# A nanobody against the OCT domain of Obg

The target was the OCT domain of the GTPase Obg from Dictyoglomus thermophilum: IQETKEGRVETEEIPEVIREKDLWILKDKKTESLANKLDLYNPQAFSYFSNYIKRRGIIKLINRAKVKDGEKIKIGDYIFKYNA

The starting binder was a nanobody (VHH): EVQLVESGGGVVQPGRSLRLSCAASGFTIYDNLMHWVRQAPGKGLEWIGNIVSPGSINYNPSLKSLVTISRDDSTNTLYLQMNSLRAEDTAIYYCARNRVPNLFRGDPGGSRLYWGKGTLVTVSS

Predicted starting complex, target first:
Amino acid sequence: IQETKEGRVETEEIPEVIREKDLWILKDKKTESLANKLDLYNPQAFSYFSNYIKRRGIIKLINRAKVKDGEKIKIGDYIFKYNA
Amino acid sequence: EVQLVESGGGVVQPGRSLRLSCAASGFTIYDNLMHWVRQAPGKGLEWIGNIVSPGSINYNPSLKSLVTISRDDSTNTLYLQMNSLRAEDTAIYYCARNRVPNLFRGDPGGSRLYWGKGTLVTVSS
């Protein structure tokens, strides 16, 4: 239901947060694509994106991955700080 | 006050190596995205690379074999190591920074670069 498909493909992308060296990487093509289309230095776009990742469960995923305060997360072409 | 001060430039012979330093004050380089950029005489700015963290460094593909970026968070200093220098590497070398966005504090960061004054490297025999 959640991944209803306009392409009717059984694509089940499950977001992942993985650690590469000293950087966290979000693996989720939809979220990465959205980030790359937005100017996240613009406050309105940043707010839109923040709400999107909250609704998609990305924040919960980051918390479960034990990302520590002050560490960095790459989403698409952007780097973000994690400070709870 | 925010300052970026590059040093280590000078005249070097072709084929030699040189390490440039960028001392940062007024902010921590750990919390920022740090860049090296150069400008050869009569040319535009050429991005050399940036460093997100000690394990995440991005380079201009055309310069990747010649340069290494590193940083020392304890001295708040950014470094550029250049090897096998050629006359075409003659340029003013700048460090620069921009703030990283923070999703959890609602901070979009900033794309505006803060530039140092630059340090001149002349490669001449």

At the starting site, the binder's CDR3 loop lay along the target strand I79–Y82 and reached a hydrophobic surface including Y41, F46 and I53. CDR1 met target G70, K72 and K81, while CDR2 met target D22 and I79. Numbering is sequential along each chain and follows no antibody scheme.

All structures and binding effects described here were computed, not measured. Each trial altered the best design so far, called the parent, and was compared with it.

## Trial 1: G109->I

The modelled interface deteriorated with G109->I. This CDR3 glycine had only grazed target Y41, and the variant could not be placed reliably. A branched side chain may have restricted the loop's shape.

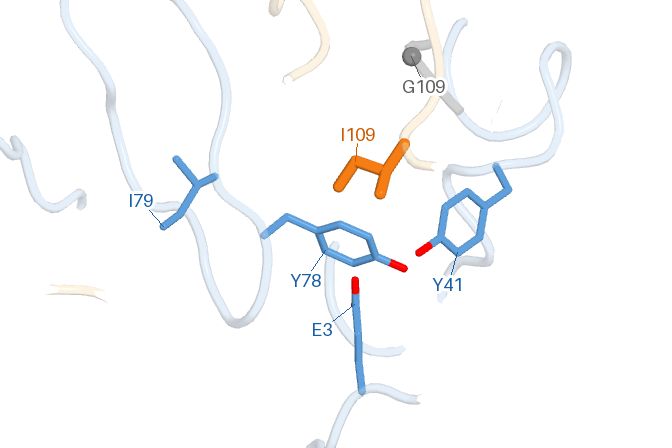
G109->I near target Y41, Y78 and I79, with the old residue gray, the new orange and the target's residues blue. Dashes in these pictures mark polar contacts in a single prediction; the text goes by what most predictions agree on, which may be fewer bonds.

## Trial 2: S56->E

S56->E in CDR2 was inferior by the score. Serine had made marginal contact with target L23. With glutamate the binding pose was uncertain, so the effects of size and charge could not be distinguished.

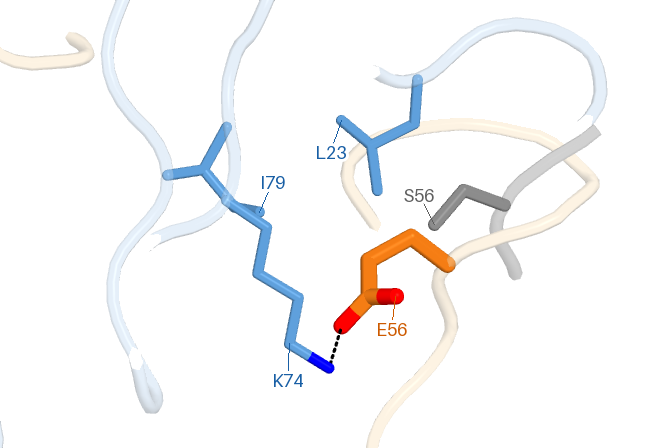
S56->E with target L23, K74 and I79.

## Trial 3: Y30->N/D31->Q

Y30->N/D31->Q was computed to be neutral and was not kept. In CDR1, position 30 retained its backbone hydrogen bond to target K72 but lost its bond to the G70 backbone. Binder Q31 took up bonding to target G70 in place of a salt bridge with K81, an exchange that may have balanced out.

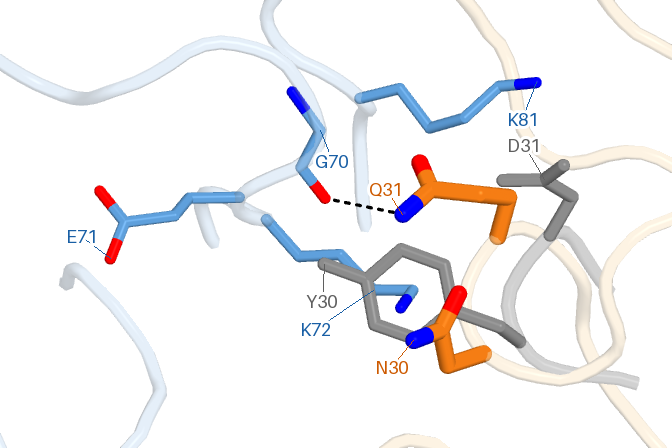
Y30->N/D31->Q with target G70, K72 and K81.

## Trial 4: Y30->S/V100->L

Y30->S/V100->L improved the modelled interface and was carried forward. Serine in CDR1 gave up the bond to target G70 but kept the backbone bond to K72. In CDR3, the longer leucine reached target K72 and left F80, still touching I79 and K81. Lysine's hydrocarbon stem can suit such packing, although neither change was tested alone.

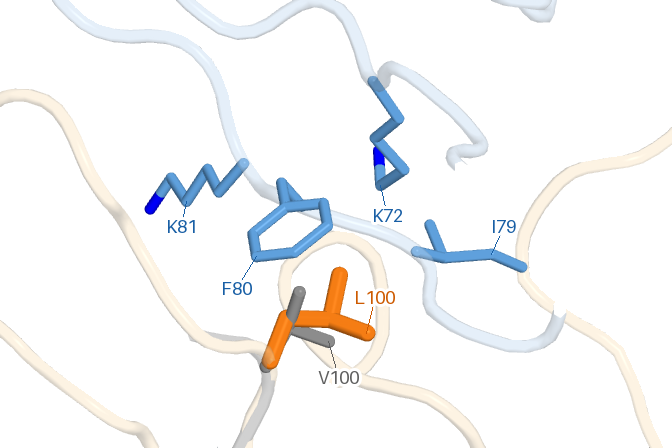
V100->L with target K72, I79, F80 and K81.

## Trial 5: G55->S/F104->G

G55->S/F104->G was superior by the score and became the parent. Serine supplied CDR2 with a hydroxyl and a hydrogen bond to target D22. In CDR3, F104 had initially touched target I59, I62 and Y82, but by now rested only against N83, so its ring may have been expendable. Glycine made little contact, while binder N102 gained a bond to the target N83 backbone. Either change could have produced the gain.

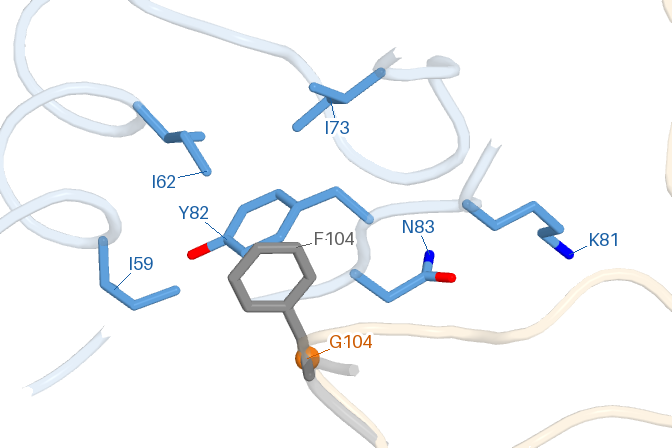
F104->G with target I59, I62, Y82 and N83.

## Trial 6: S53->T

S53->T in CDR2 was computed to be favorable and was retained. Threonine preserved the hydrogen bond to target D22 and took over packing against K72 from binder V52. Binder D31 also gained a salt bridge to that lysine, and binder S55 a backbone bond to target D22. The extra methyl group plausibly tightened the fit without sacrificing the hydroxyl.

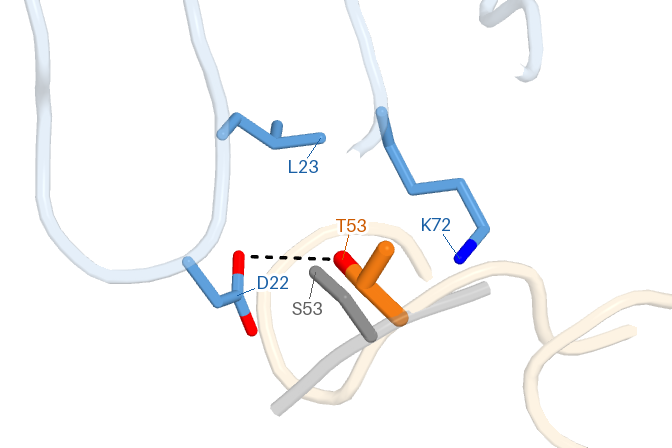
S53->T with target D22, L23 and K72.

## Trial 7: P54->R/N102->Y

With P54->R/N102->Y, the modelled interface deteriorated sharply. Arginine in CDR2, like proline, scarcely met target D22. Tyrosine in CDR3 still lay against target K81 but lost asparagine's hydrogen bonds to N83, although neighboring backbone groups bonded there instead. Losing the compact amide was a plausible cause, but contacts with target D22 and K72 also disappeared.

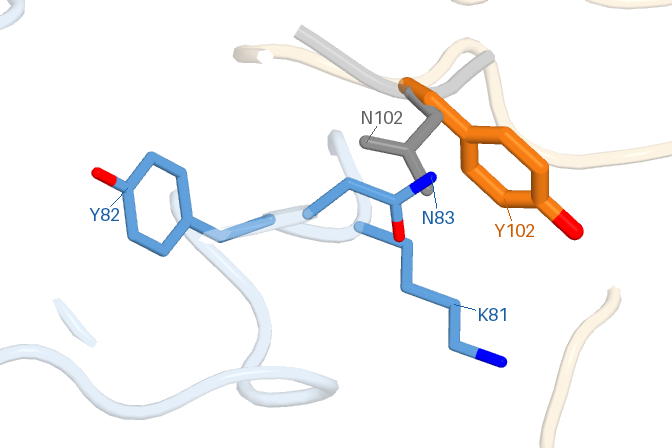
N102->Y with target K81, Y82 and N83.

## Trial 8: T53->D/R99->D

T53->D/R99->D was far inferior by the score. D99 in CDR3 formed a salt bridge with target K81, but CDR2 positions 53 and 55 lost their hydrogen bonds to target D22, and that loop shifted toward K74 and D77. Repulsion between binder D53 and target D22 was a likely contributor, though it was not isolated.

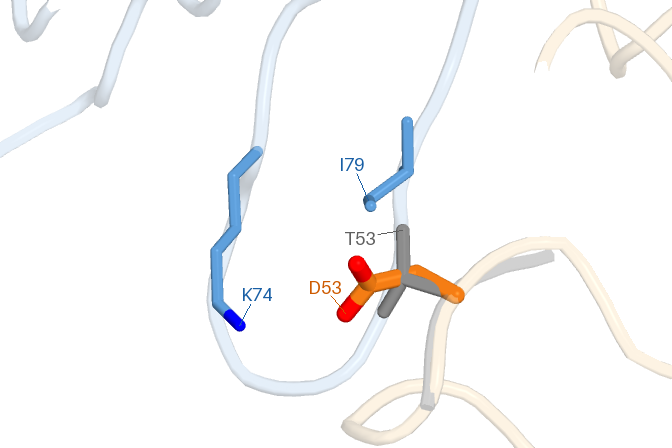
T53->D with target K74 and I79, the old binder superimposed on the new pose.

## Trial 9: D107->V

D107->V in CDR3 was computed to be unfavorable. Both residues merely brushed target F46, so valine found little hydrophobic surface to cover. Binder N102 meanwhile lost its packing against target K81 and its bond to the N83 backbone, suggesting an indirect disturbance of the loop.

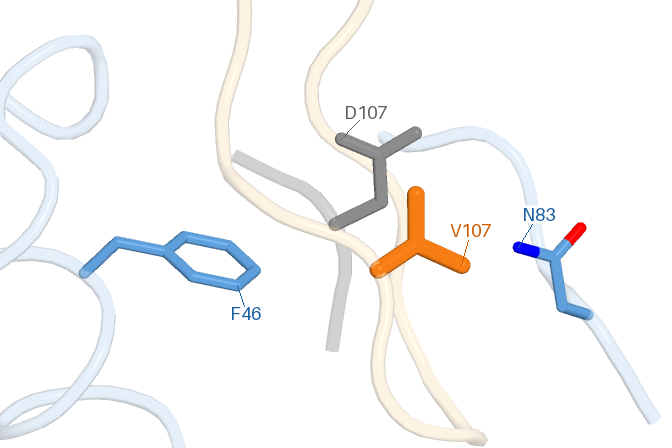
D107->V with target F46 and N83.

## Trial 10: P101->Y/G106->V

P101->Y/G106->V in CDR3 was about level by the score, and the parent stayed. Tyrosine kept proline's contacts and added hydrogen bonds to the backbones of target L40 and Y41, while valine found no lasting partner. Binder P108 lost its packing against target P43 and F46, perhaps offsetting the gains.

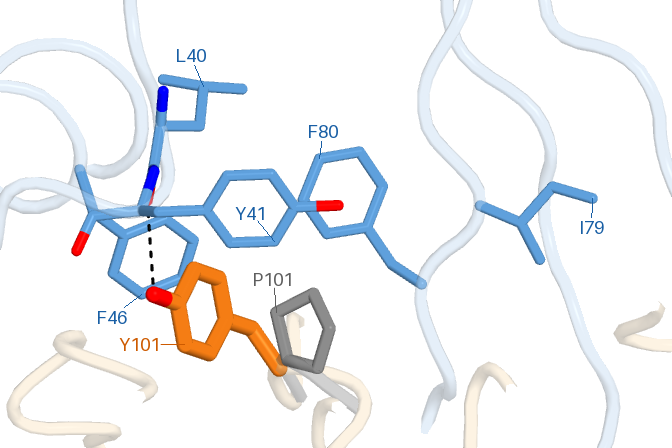
P101->Y with target L40, Y41, F46 and F80.

## Trial 11: P108->F

The modelled interface deteriorated after P108->F in CDR3. Phenylalanine added target Y41 and N42 to proline's partners, P43 and F46, but binder L103 lost contact with target F46. The larger ring may have displaced that neighbor, or the loop may have needed proline's rigidity.

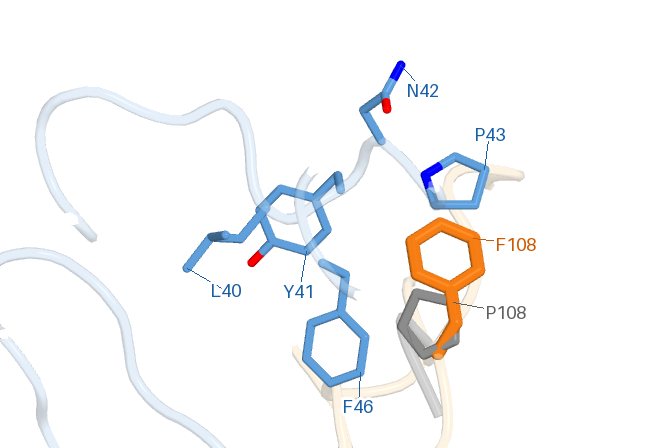
P108->F with target Y41, N42, P43 and F46.

## Trial 12: D31->Q

D31->Q alone left the modelled interface about as good as before and was not adopted. This CDR1 position traded salt bridges with target K72 and K81 for packing against G70 and hydrogen bonds to G70 and K81. As in trial 3, neutral polar contacts apparently compensated for charge pairing.

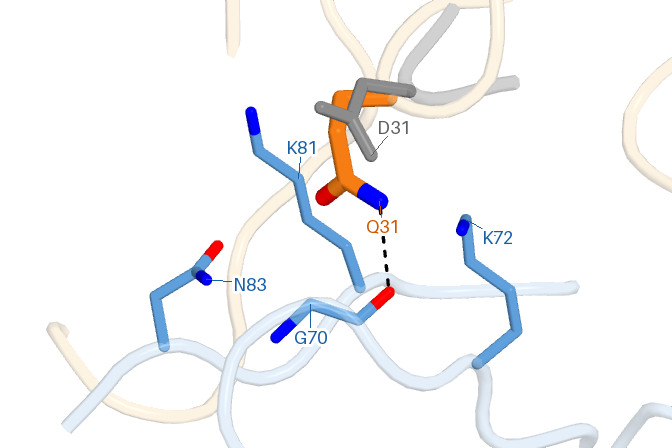
D31->Q with target G70, K72 and K81.

## Trial 13: R99->F/N102->S

R99->F/N102->S in CDR3 was computed to be strongly unfavorable. Position 99 remained at the fringe of target Y41. Serine kept a hydrogen bond to target N83 but lost the bond to its backbone and the packing against K81 and N83. It may have been too short, although removing the binder's arginine could also have mattered.

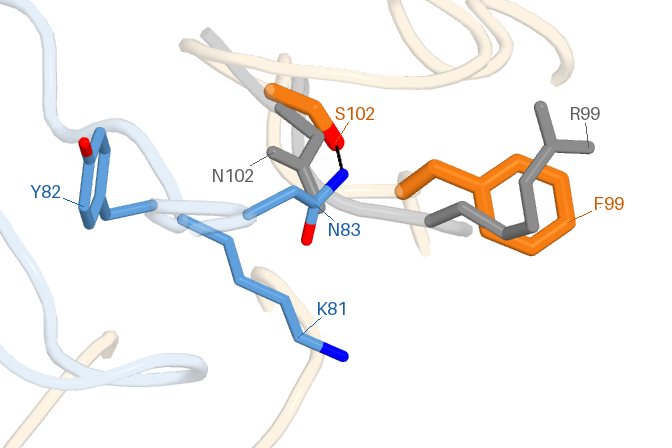
R99->F/N102->S with target K81, Y82 and N83.

## Trial 14: P54->D/S56->T

By the score, P54->D/S56->T was greatly inferior. The original CDR2 residues had only skimmed target D22 and I79, respectively, and no dependable pose emerged for the variant. A carboxylate near target D22 might have been repelled, but there were no contacts to confirm this.

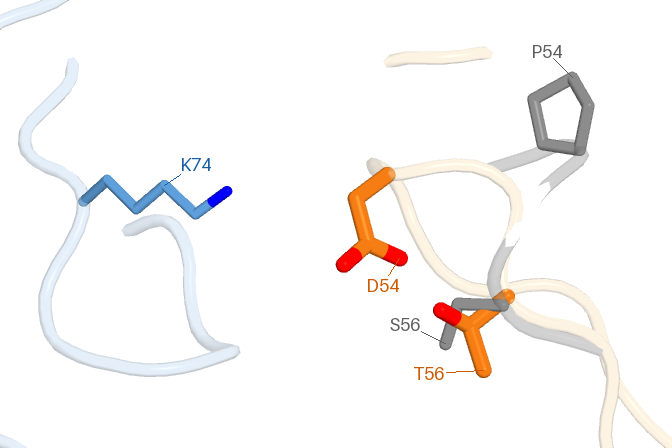
P54->D/S56->T with target K74, the old binder superimposed on the new pose.

## Trial 15: D107->E

D107->E improved the modelled interface and entered the parent. Contact with target F46 stayed slight, but nearby in CDR3, R105 gained a backbone-to-backbone hydrogen bond with target N83. Unlike valine, glutamate preserved the charge and may have supported the loop's shape. The same bond had appeared in inferior variants, however, so it was an incomplete explanation.

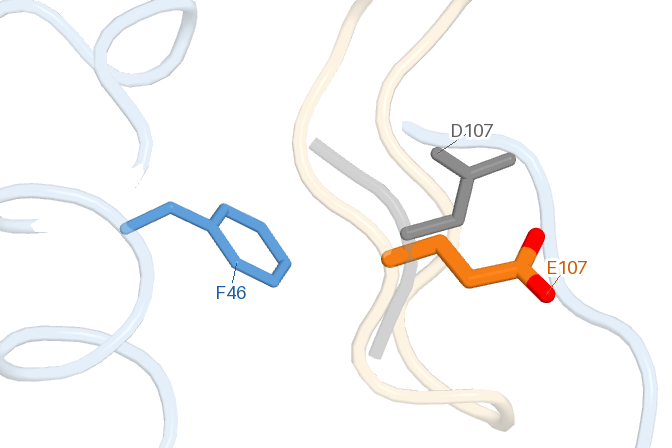
D107->E with target F46.

## Trial 16: P101->W

P101->W was computed to make little difference and was set aside. Tryptophan maintained this CDR3 position's backbone pairing with target K81 and extended its packing to L40 and Y78. As with tyrosine, there seemed to be room for an aromatic ring but no net benefit.

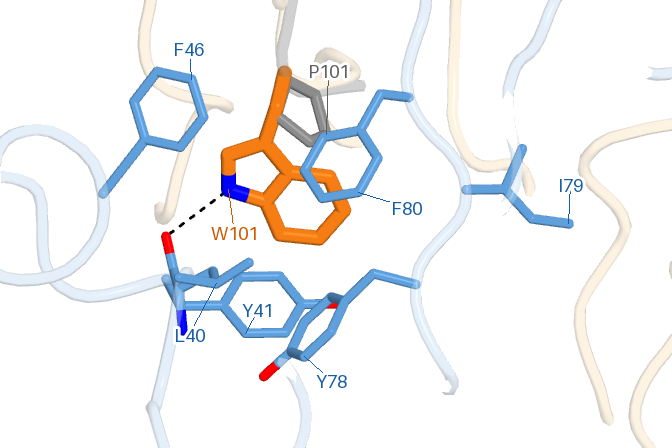
P101->W with target L40, Y41, F46, Y78 and F80.

## Trial 17: N98->R

N98->R in CDR3 was superior by the score and was kept. Asparagine had hardly reached target Y41, whereas arginine lay against it, and binder R105 gained a bond to the target A84 backbone. Arginine's length and flat, cationic end probably suited the aromatic ring.

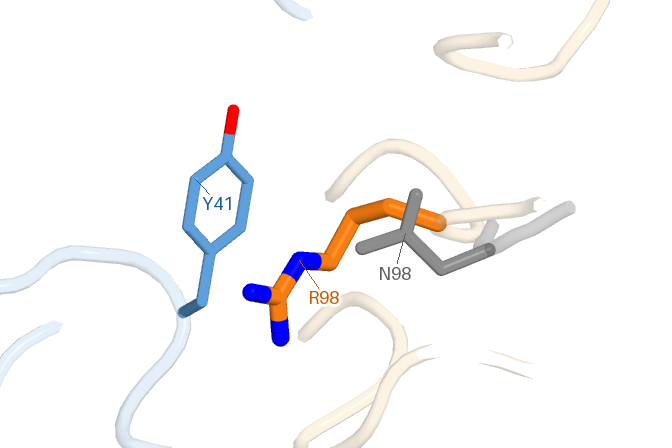
N98->R with target Y41.

## Trial 18: P54->K

P54->K in CDR2 was roughly equal by the score, leaving the parent in place. Lysine's backbone bonded to target D22, but no salt bridge formed, and binder R105 lost its bond to target A84. This tolerance of a positive charge hinted that N102->Y had been the costlier change in trial 7.

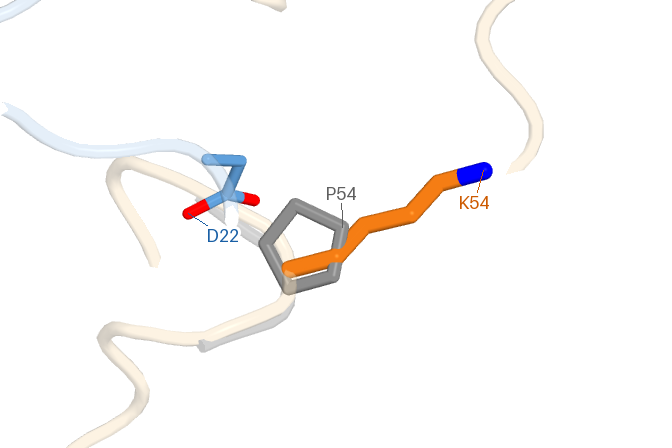
P54->K with target D22.

## The final design

The best design was the one from trial 17: EVQLVESGGGVVQPGRSLRLSCAASGFTISDNLMHWVRQAPGKGLEWIGNIVTPSSINYNPSLKSLVTISRDDSTNTLYLQMNSLRAEDTAIYYCARRRLPNLGRGEPGGSRLYWGKGTLVTVSS

It carried Y30->S/S53->T/G55->S/N98->R/V100->L/F104->G/D107->E. It was far superior to the start by the score, and its interface was predicted with confidence.

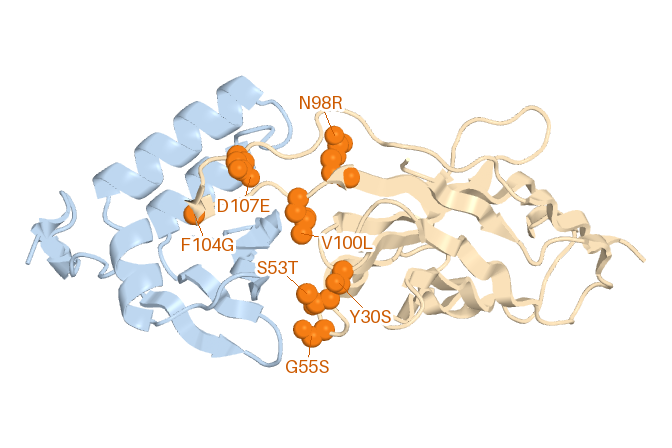
The final complex, with the target pale blue, the binder pale orange and side chains differing from the start as orange spheres.

## What the target favored

The predictions favored a CDR3 whose backbone paired with target K81 and N83. Around that pairing, binder P101, L103 and P108 covered the hydrophobic surface around target F46, and binder L100 lay against target K72. The preferred loop also had a compact amide at 102 for target N83, arginine at 98 for target Y41, and glutamate at 107. It needed no ring at 104.

In CDR2, the predictions favored small hydroxyl residues at 53 and 55, facing target D22. In CDR1, serine sufficed at 30, and either aspartate or glutamine served at 31.

The models argued against acidic residues in CDR2 and against valine at 107, phenylalanine at 108 or isoleucine at 109. Replacing binder R99 or N102 looked risky, though only paired changes tested this. Aromatic residues at 101 added contacts without improving predicted binding.